The target was an RloB family protein from Bacilli.

Target sequence: MGRKPKNKSLKKEIKIYCEGKTEKIYFDLLKQKYRLPHVNVRIKGEKGQSIALVQYVLRSLDKMRLTERNKIDKILVVFDKDDDSWEAIEKAFKLAKANNIGVCFSNECFELWLLGHFEKIQNKKKWSRKLLYAKLTQILKIKSYEDEKANKIIIQRIFTKIDATESNCDNFSDDFKKMNYCDMKNTIKEIFESNVK

Starting nanobody (VHH), numbered sequentially along the chain: QVQLQESGGGLVQAGGSLRLSCVASGRSVSDDIAVWFRQAPGKERKFVAAIFNGDTSYAESVKGRFTISRDNAKNTVHLQMNSLKPEDTAVYYCHSEDLGTGGGYWGKGTQVTVSS

A model of the two together, with the target as the first chain:
Amino acid sequence: MGRKPKNKSLKKEIKIYCEGKTEKIYFDLLKQKYRLPHVNVRIKGEKGQSIALVQYVLRSLDKMRLTERNKIDKILVVFDKDDDSWEAIEKAFKLAKANNIGVCFSNECFELWLLGHFEKIQNKKKWSRKLLYAKLTQILKIKSYEDEKANKIIIQRIFTKIDATESNCDNFSDDFKKMNYCDMKNTIKEIFESNVK
Amino acid sequence: QVQLQESGGGLVQAGGSLRLSCVASGRSVSDDIAVWFRQAPGKERKFVAAIFNGDTSYAESVKGRFTISRDNAKNTVHLQMNSLKPEDTAVYYCHSEDLGTGGGYWGKGTQVTVSS
């Protein structure tokens, strides 16, 4: 009777909750790049409602059977400063931390990370949403980034340059209240790179 | 190394049609994002259309008139241009974007001239 290798254990699910289509498309591309089928990305919540997004996740967990909850490894919520108050943001961070929910935060918005696919981000220049949208419009050679930010092919064109972020995104602010701040580099290391193995 | 060769440009009257082709050599580009750009005289190069895995995207100014397609067996991307207008006059460039490495490759361009 021959011996066979043991079956691999099933990997526990990683749940990612985003506020917008741009982030969902981008995280789905990361999932594909790193071959992580157990990463599930969902759009939930609305801009300017970071605390409500965290509260939704907690209510969702409270409704789960223990067997379902035990299949979850990590939960990540993704939101921006953009249109939210600092009071709401700080409460969202505190609530997430108290419940072992990871946060991927961008100040002012996610497009700071996207710009890092094309050029080095210098901390002395503060990249507002308006400036980021204008710059991406120019780089991508399109009419308006704002009109195309949910277009999958446009986001894929940005994603082809992801290797440039290694050097382009190594000088963000250490203070989430000061532009330019973005958790994406750490998020990729912790969620995607560390789970390939 | 990828080399791209465009063909099919020329002079055409308004309302007419042209079909551009972009043949790749050096490797298969079937997994690349294929993009057509154009550059009108005195203007910057601008996005026209893209195709990746059967999904397509078009600049608003060409929607409904231009169709991008791909023949992976021939390592070729096409741009069917119908209902041509003088405003479509430009050098048309093929571009192939490698998803894995981020490398991008440009063709030399083909002139399209639409007369009134």

Every statement about binding rests on a computed assessment of a predicted structure, and nothing was measured.

## Design 1: I33L

The CDR1 mutation I33L was predicted to be strongly deleterious relative to the starting nanobody, which served as the first template. Binder I33 had packed against target Q156 and R157, whereas the leucine variant could not be placed reliably on the target. The two side chains are equal in size but branch at different carbons, suggesting that shape mattered here. The mutation was discarded.

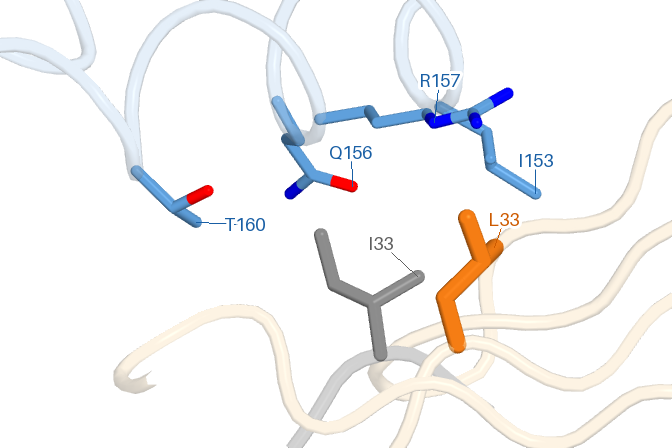
Binder mutation I33L, with the old side chain in gray, the new one in orange, and target I153, Q156, R157 and T160 in blue. Dashes in these pictures mark polar contacts in a single prediction; the description keeps to bonds found in a majority of the models.

## Design 2: A50V, D55N, G102E

Combining A50V and D55N in CDR2 with G102E in CDR3 made the modelled interaction much weaker. In the template, A50 had only grazed target I153, D55 had rested against that same residue, and the backbone of G102 had hydrogen-bonded to target K161. The variant had no dependable binding mode and was dropped. Added bulk or altered charge could have been responsible, but this design did not separate the mutations.

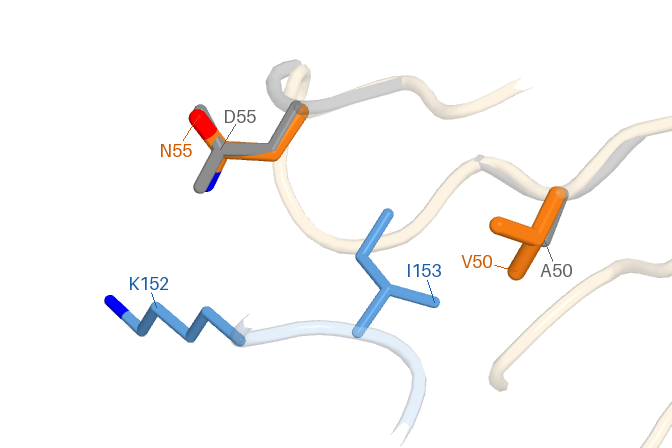
D55N and A50V, overlaid on the template's pose, with target K152 and I153.

## Design 3: E97L

With E97L in CDR3, the nanobody was far less likely to bind, by the model. Binder E97 had formed a salt bridge with target R157, which leucine cannot make. Placing a hydrophobic group beside the arginine may have added to the cost, although the variant's contacts were too uncertain to interpret. The template was retained.

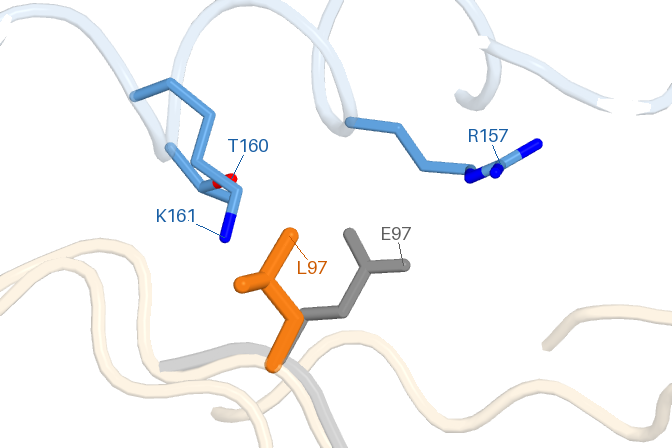
E97L, superimposed on the template's pose, with target R157, T160 and K161.

## Design 4: S57R

S57R in CDR2 was expected to hurt binding and was not kept. The binder's small serine had hydrogen-bonded to target N151 while lying against target I153. No trustworthy arrangement emerged with arginine, whose long, charged side chain was probably ill suited to such a short-range contact.

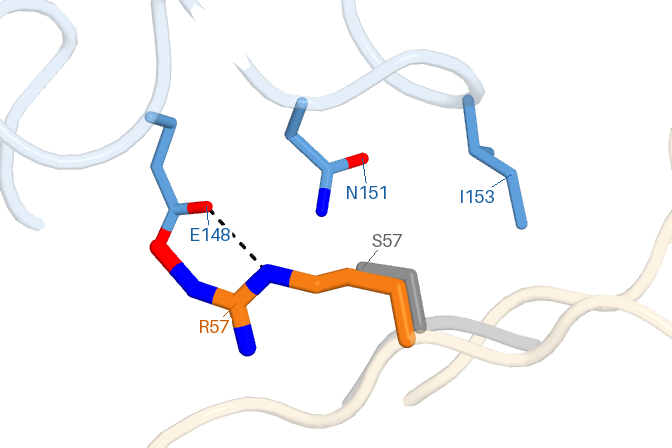
S57R beside target E148, N151 and I153.

## Design 5: S57N, L99V, T101I

Together, S57N, L99V and T101I were predicted to be highly deleterious. Binder S57 had engaged target N151 and I153, while in CDR3, L99 had packed against target T160 and T101 had brushed it. Asparagine changes the reach of the hydrogen-bonding group, and valine is shorter than leucine, so either could have disturbed a contact. The variant's placement was uncertain, no single mutation could be blamed, and all were set aside.

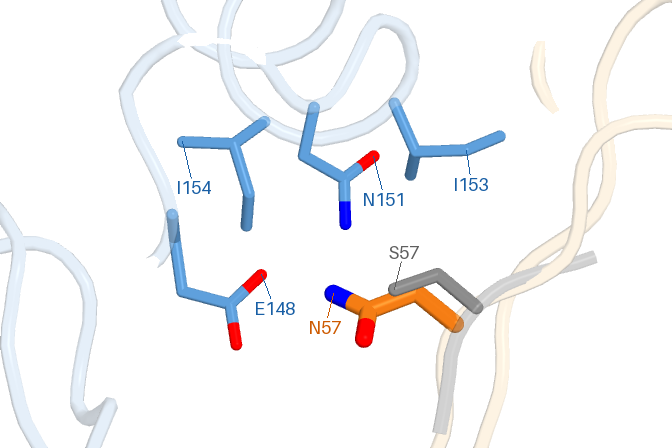
S57N among target E148, N151, I153 and I154.

## Design 6: D55P

The modelled interaction became much weaker with D55P. Binder D55 had lain against target I153, and the proline variant gave no well-defined complex. Proline removes the charge and the backbone amide hydrogen while restricting the chain's geometry, any of which might have unsettled the CDR2 turn. The template kept its aspartate.

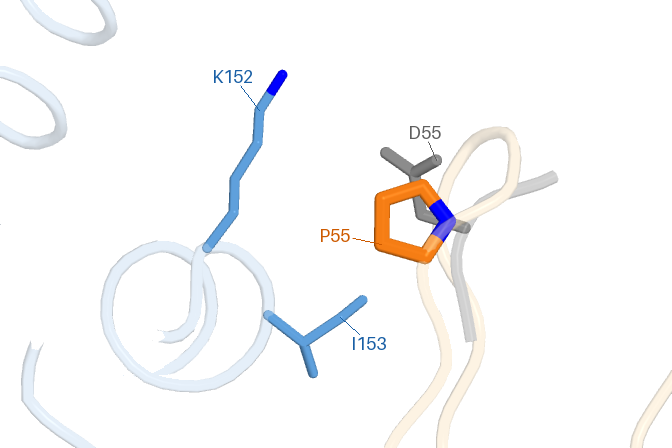
D55P near target K152 and I153.

## Design 7: D55N

On its own, D55N was expected to hurt binding severely, and it was rejected. Asparagine is nearly the same size as aspartate, yet the packing against target I153 gave way to an uncertain binding mode. This mutation was therefore sufficient for a loss like that in design 2. Contact with an isoleucine did not explain a preference for aspartate; an effect on loop shape or attraction to nearby target K152 remained a conjecture.

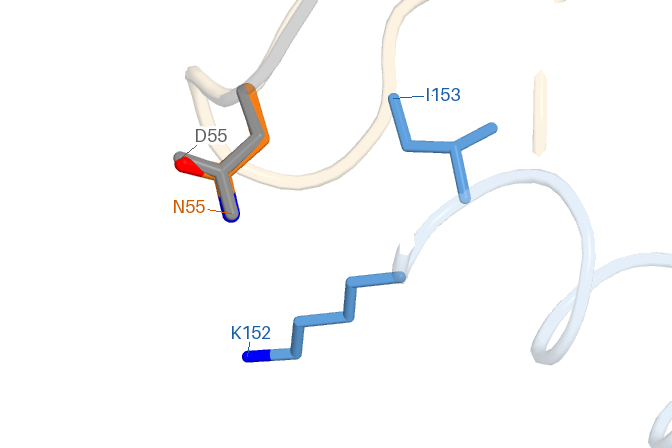
D55N, overlaid on the template's pose, with target K152 and I153.

## Design 8: I33F

I33F left the nanobody much less likely to bind, according to the model. The packing of binder I33 against target Q156 and R157 had no reliable counterpart in the variant. As with leucine, hydrophobic character was not enough, which suggested that the site favored the compact, β-branched shape of isoleucine. I33 stayed in the template.

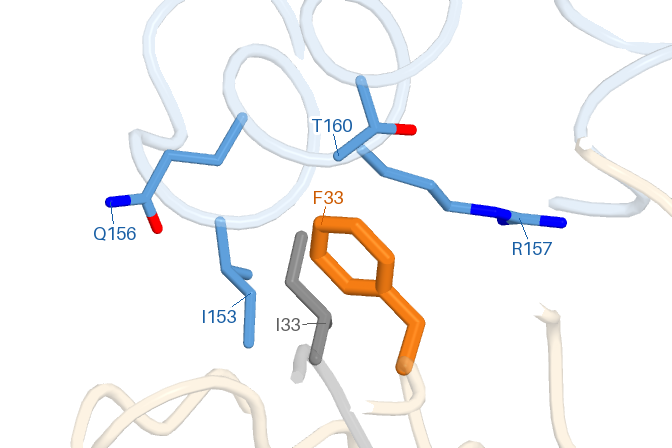
I33F with target I153, Q156, R157 and T160.

## Design 9: E97F, T101P, G102K

The CDR3 mutations E97F, T101P and G102K greatly weakened the modelled interaction and were not carried forward. They replaced the binder's salt-bridge partner for target R157, a threonine that skimmed target T160, and the glycine whose backbone bonded to target K161. The resulting complex was poorly defined. Removing an acid and adding a lysine near these basic target residues was plausibly unfavorable, though a stiffer loop could also have contributed.

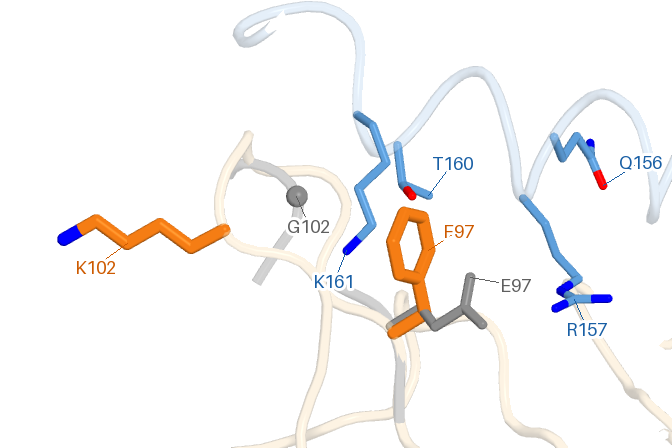
E97F and G102K, superimposed on the template's pose, with target Q156, R157, T160 and K161.

## Design 10: S57T

S57T was predicted to be beneficial, and this design became the template. Binder T57 preserved the serine's hydrogen bond to target N151 and its contact with target I153, and it also packed against N151. Threonine holds a hydroxyl at the same distance from the backbone as serine and adds a methyl group. It probably filled a little more space without disturbing the polar contact, in a way the longer arginine and asparagine would not.

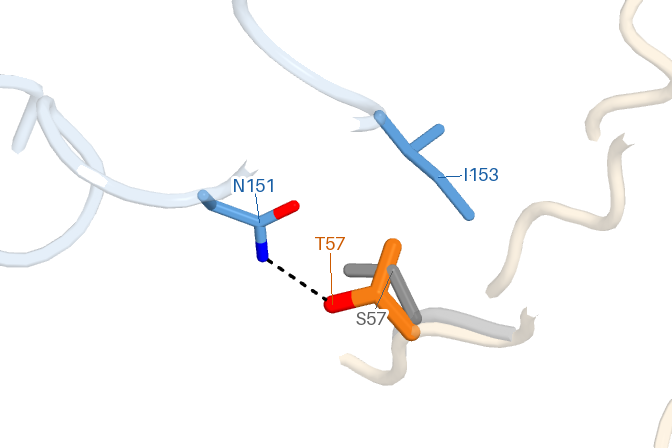
S57T beside target N151 and I153.

## Design 11: D98Q, G103A, G104E

The modelled interaction grew stronger with D98Q, G103A and G104E, all of which joined T57 in the template. Binder G104 had scarcely reached target K161, whereas E104 packed against it and formed a salt bridge. Q98, like D98, only grazed target T160, and A103 gave up the glycine's faint contact with target K161. Binder L99 also ceased to pack against target T160. The new charge pair was the most visible gain, but it could not be credited separately from the other changes to CDR3.

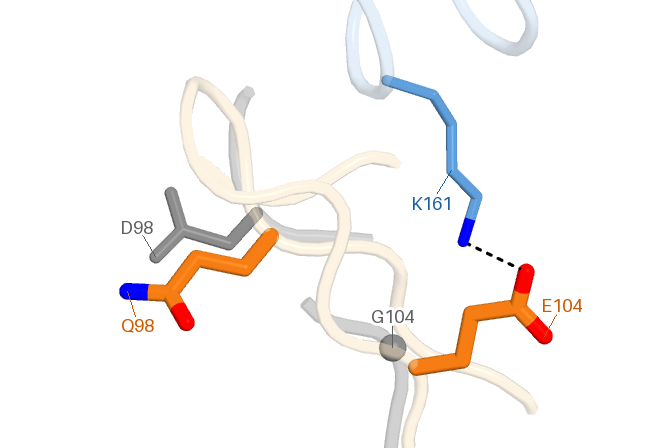
G104E and D98Q with target K161.

## Design 12: V35A

By the model, V35A in CDR1 made binding less likely, so valine was retained. Binder V35 had only brushed target R157, and A35 made no persistent contact. Larger changes occurred elsewhere: binder E97 lost its salt bridge and packing with target R157, and instead hydrogen-bonded to and packed against target T160. Binder E104 stopped packing against target K161, while binder F52 gained contact with target I153. The valine may thus have acted indirectly, supporting the arrangement of its neighbors.

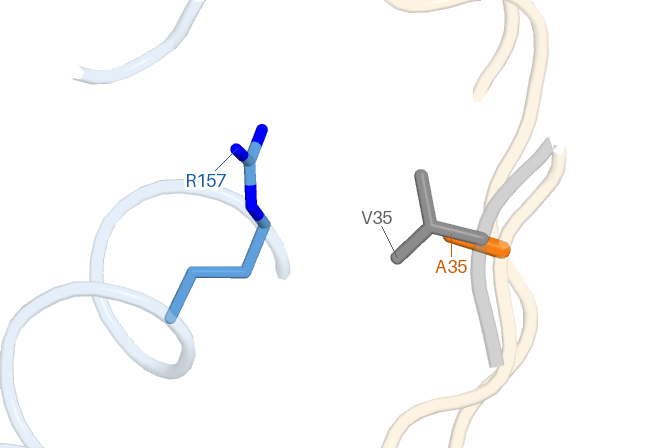
V35A near target R157.

## Design 13: L99M

L99M in CDR3 was expected to help binding and was adopted into the template. Binder L99 had by then made only marginal contact with target Q156 and T160, and M99 restored packing against T160. The unbranched, flexible methionine probably reached the surface of the target helix more easily than leucine did.

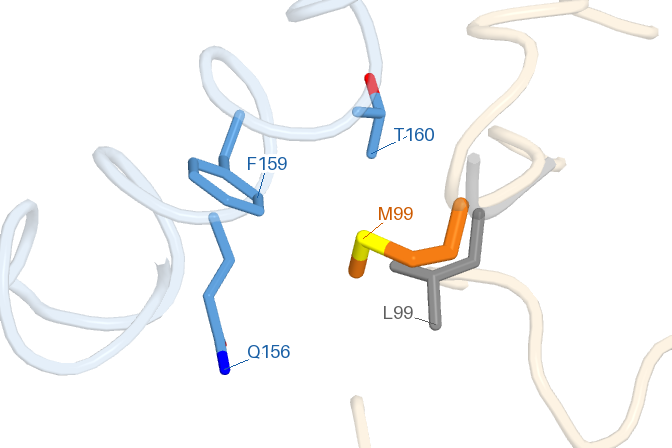
L99M alongside target Q156, F159 and T160.

## Design 14: F52Y, D55Y, E104D

The combination of F52Y, D55Y and E104D was predicted to be deleterious and was discarded. Each new binder residue kept its predecessor's role: Y52 lay against target Q156, Y55 lay against target I153, and D104 formed a salt bridge with target K161. The contacts therefore did not explain the decline. Loss of D55 was a candidate given the earlier designs, but its effect was not isolated here.

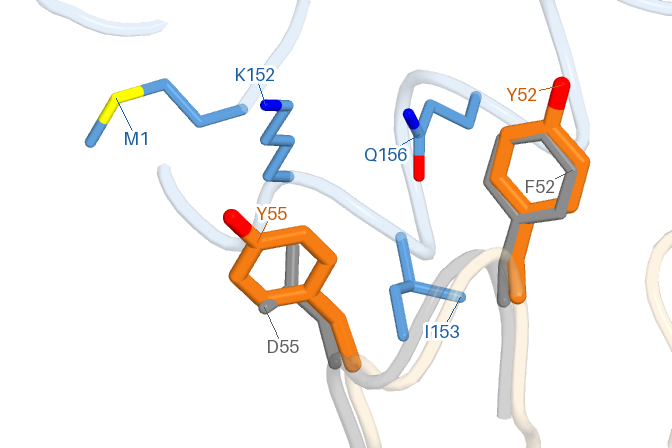
F52Y and D55Y with target M1, K152, I153 and Q156.

## Design 15: F52H, E97S, G100A

F52H, E97S and G100A were together predicted to be about neutral, and the template was unchanged. Binder H52 hydrogen-bonded to target Q156 where phenylalanine had packed against it. S97 lost the glutamate's salt bridge and packing with target R157, and merely skimmed target T160. A100 lacked the glycine's slight contacts with target T160 and D163, and binder M99 no longer packed against T160.

The new hydrogen bond may have offset these losses. Alternatively, position 97 may have tolerated a small polar residue better than leucine or phenylalanine, although those were tried on a different template. In this combination, at least, the salt bridge was dispensable.

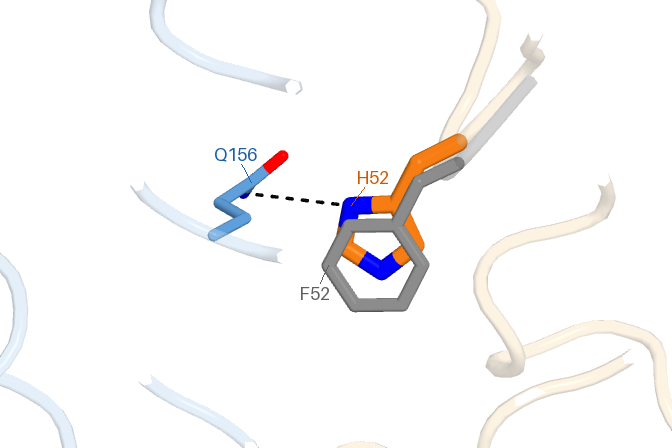
F52H beside target Q156.

## Design 16: Q98D

Restoring the starting residue through Q98D made the modelled interaction far weaker, and Q98 was kept. Either residue had only a glancing contact with target T160, but the variant lost a main-chain hydrogen bond between binder G102 and target T160. Glutamine therefore seemed to support a CDR3 conformation that allowed this bond. The result also suggested that D98Q had contributed to the gain in design 11.

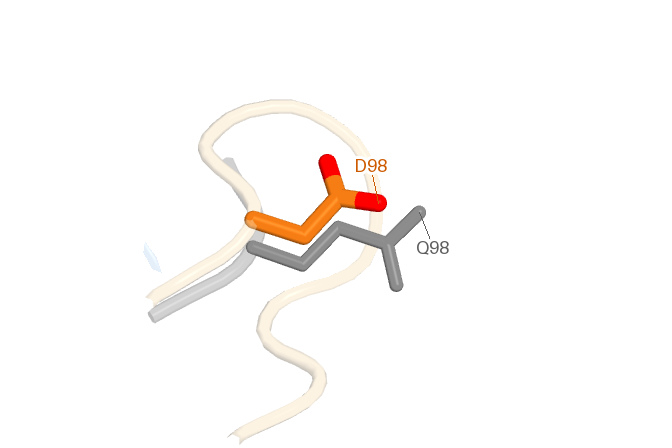
Q98D in the binder, with no target residue near enough to be shown.

## Design 17: E104Y

With E104Y, the nanobody was about as likely to bind as the template, by the model. Binder Y104 packed against target K161 in place of the glutamate's salt bridge. An aromatic ring can lie along the aliphatic part of a lysine, so one contact may have substituted for the other, or the position may have contributed little. The template retained E104.

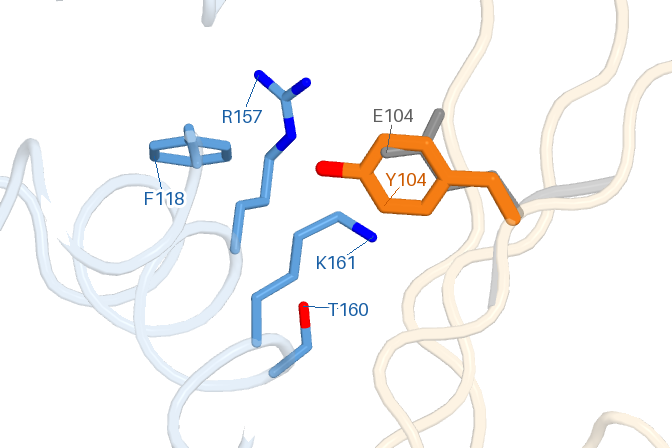
E104Y among target F118, R157, T160 and K161.

## Design 18: D31T, A34S, Q98D

D31T and A34S in CDR1, combined with Q98D, were expected to hurt binding greatly and were rejected. Binder positions 31 and 34 had no lasting contact with the target before or after mutation, and position 98 still only grazed target T160. The main-chain hydrogen bond between binder G102 and target T160 was again lost. Because Q98D alone had produced the same pattern, it was the likely cause, and the effects of the CDR1 mutations remained unresolved.

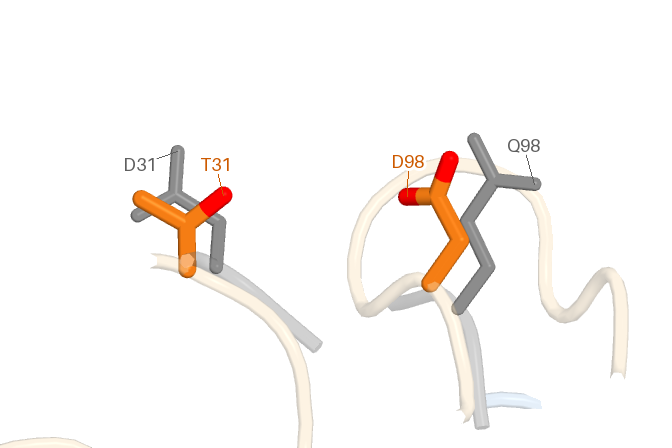
Q98D and D31T in the binder, with no target residue close enough to appear.

## Final design and target preferences

Design 13 was the best overall, carrying S57T, D98Q, L99M, G103A and G104E. Its interface was predicted with confidence, and its modelled interaction was far stronger than that of the starting nanobody.

Final sequence: QVQLQESGGGLVQAGGSLRLSCVASGRSVSDDIAVWFRQAPGKERKFVAAIFNGDTTYAESVKGRFTISRDNAKNTVHLQMNSLKPEDTAVYYCHSEQMGTGAEYWGKGTQVTVSS

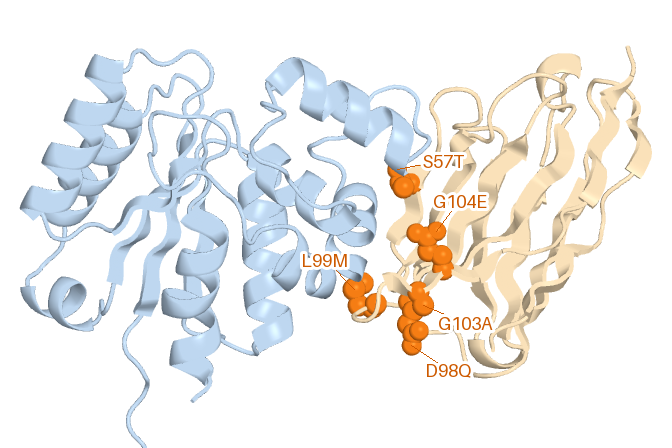
The final complex, with the target in pale blue, the binder in pale orange, and side chains that differ from the start as orange spheres.

The predictions favored a binder that fitted closely along the largely helical target stretch from N151 to K161. At one end, they preferred a short, hydroxyl-bearing threonine at binder position 57 against target N151 and I153, with aspartate at position 55. In the middle, they preferred β-branched I33 against target Q156, R157 and T160, and valine over alanine at position 35. Binder F52 covered target Q156, and binder E97 paired with target R157, although histidine and serine were tolerated there within one combination. Framework F37 and F47 contacted the target loop at K141 and I142, but their importance was not tested.

At the other end, the predictions favored a flexible methionine at binder position 99 against target T160. They also favored glutamine at position 98, apparently to support the backbone of binder G102, which hydrogen-bonded to target T160 and K161. Binder position 104 accepted either glutamate or tyrosine against target K161. The model disfavored leucine or phenylalanine at binder position 33, asparagine or proline at 55, arginine at 57, leucine at 97 and aspartate at 98. It also argued against treating residues with little direct contact, such as binder V35 and Q98, as free to change.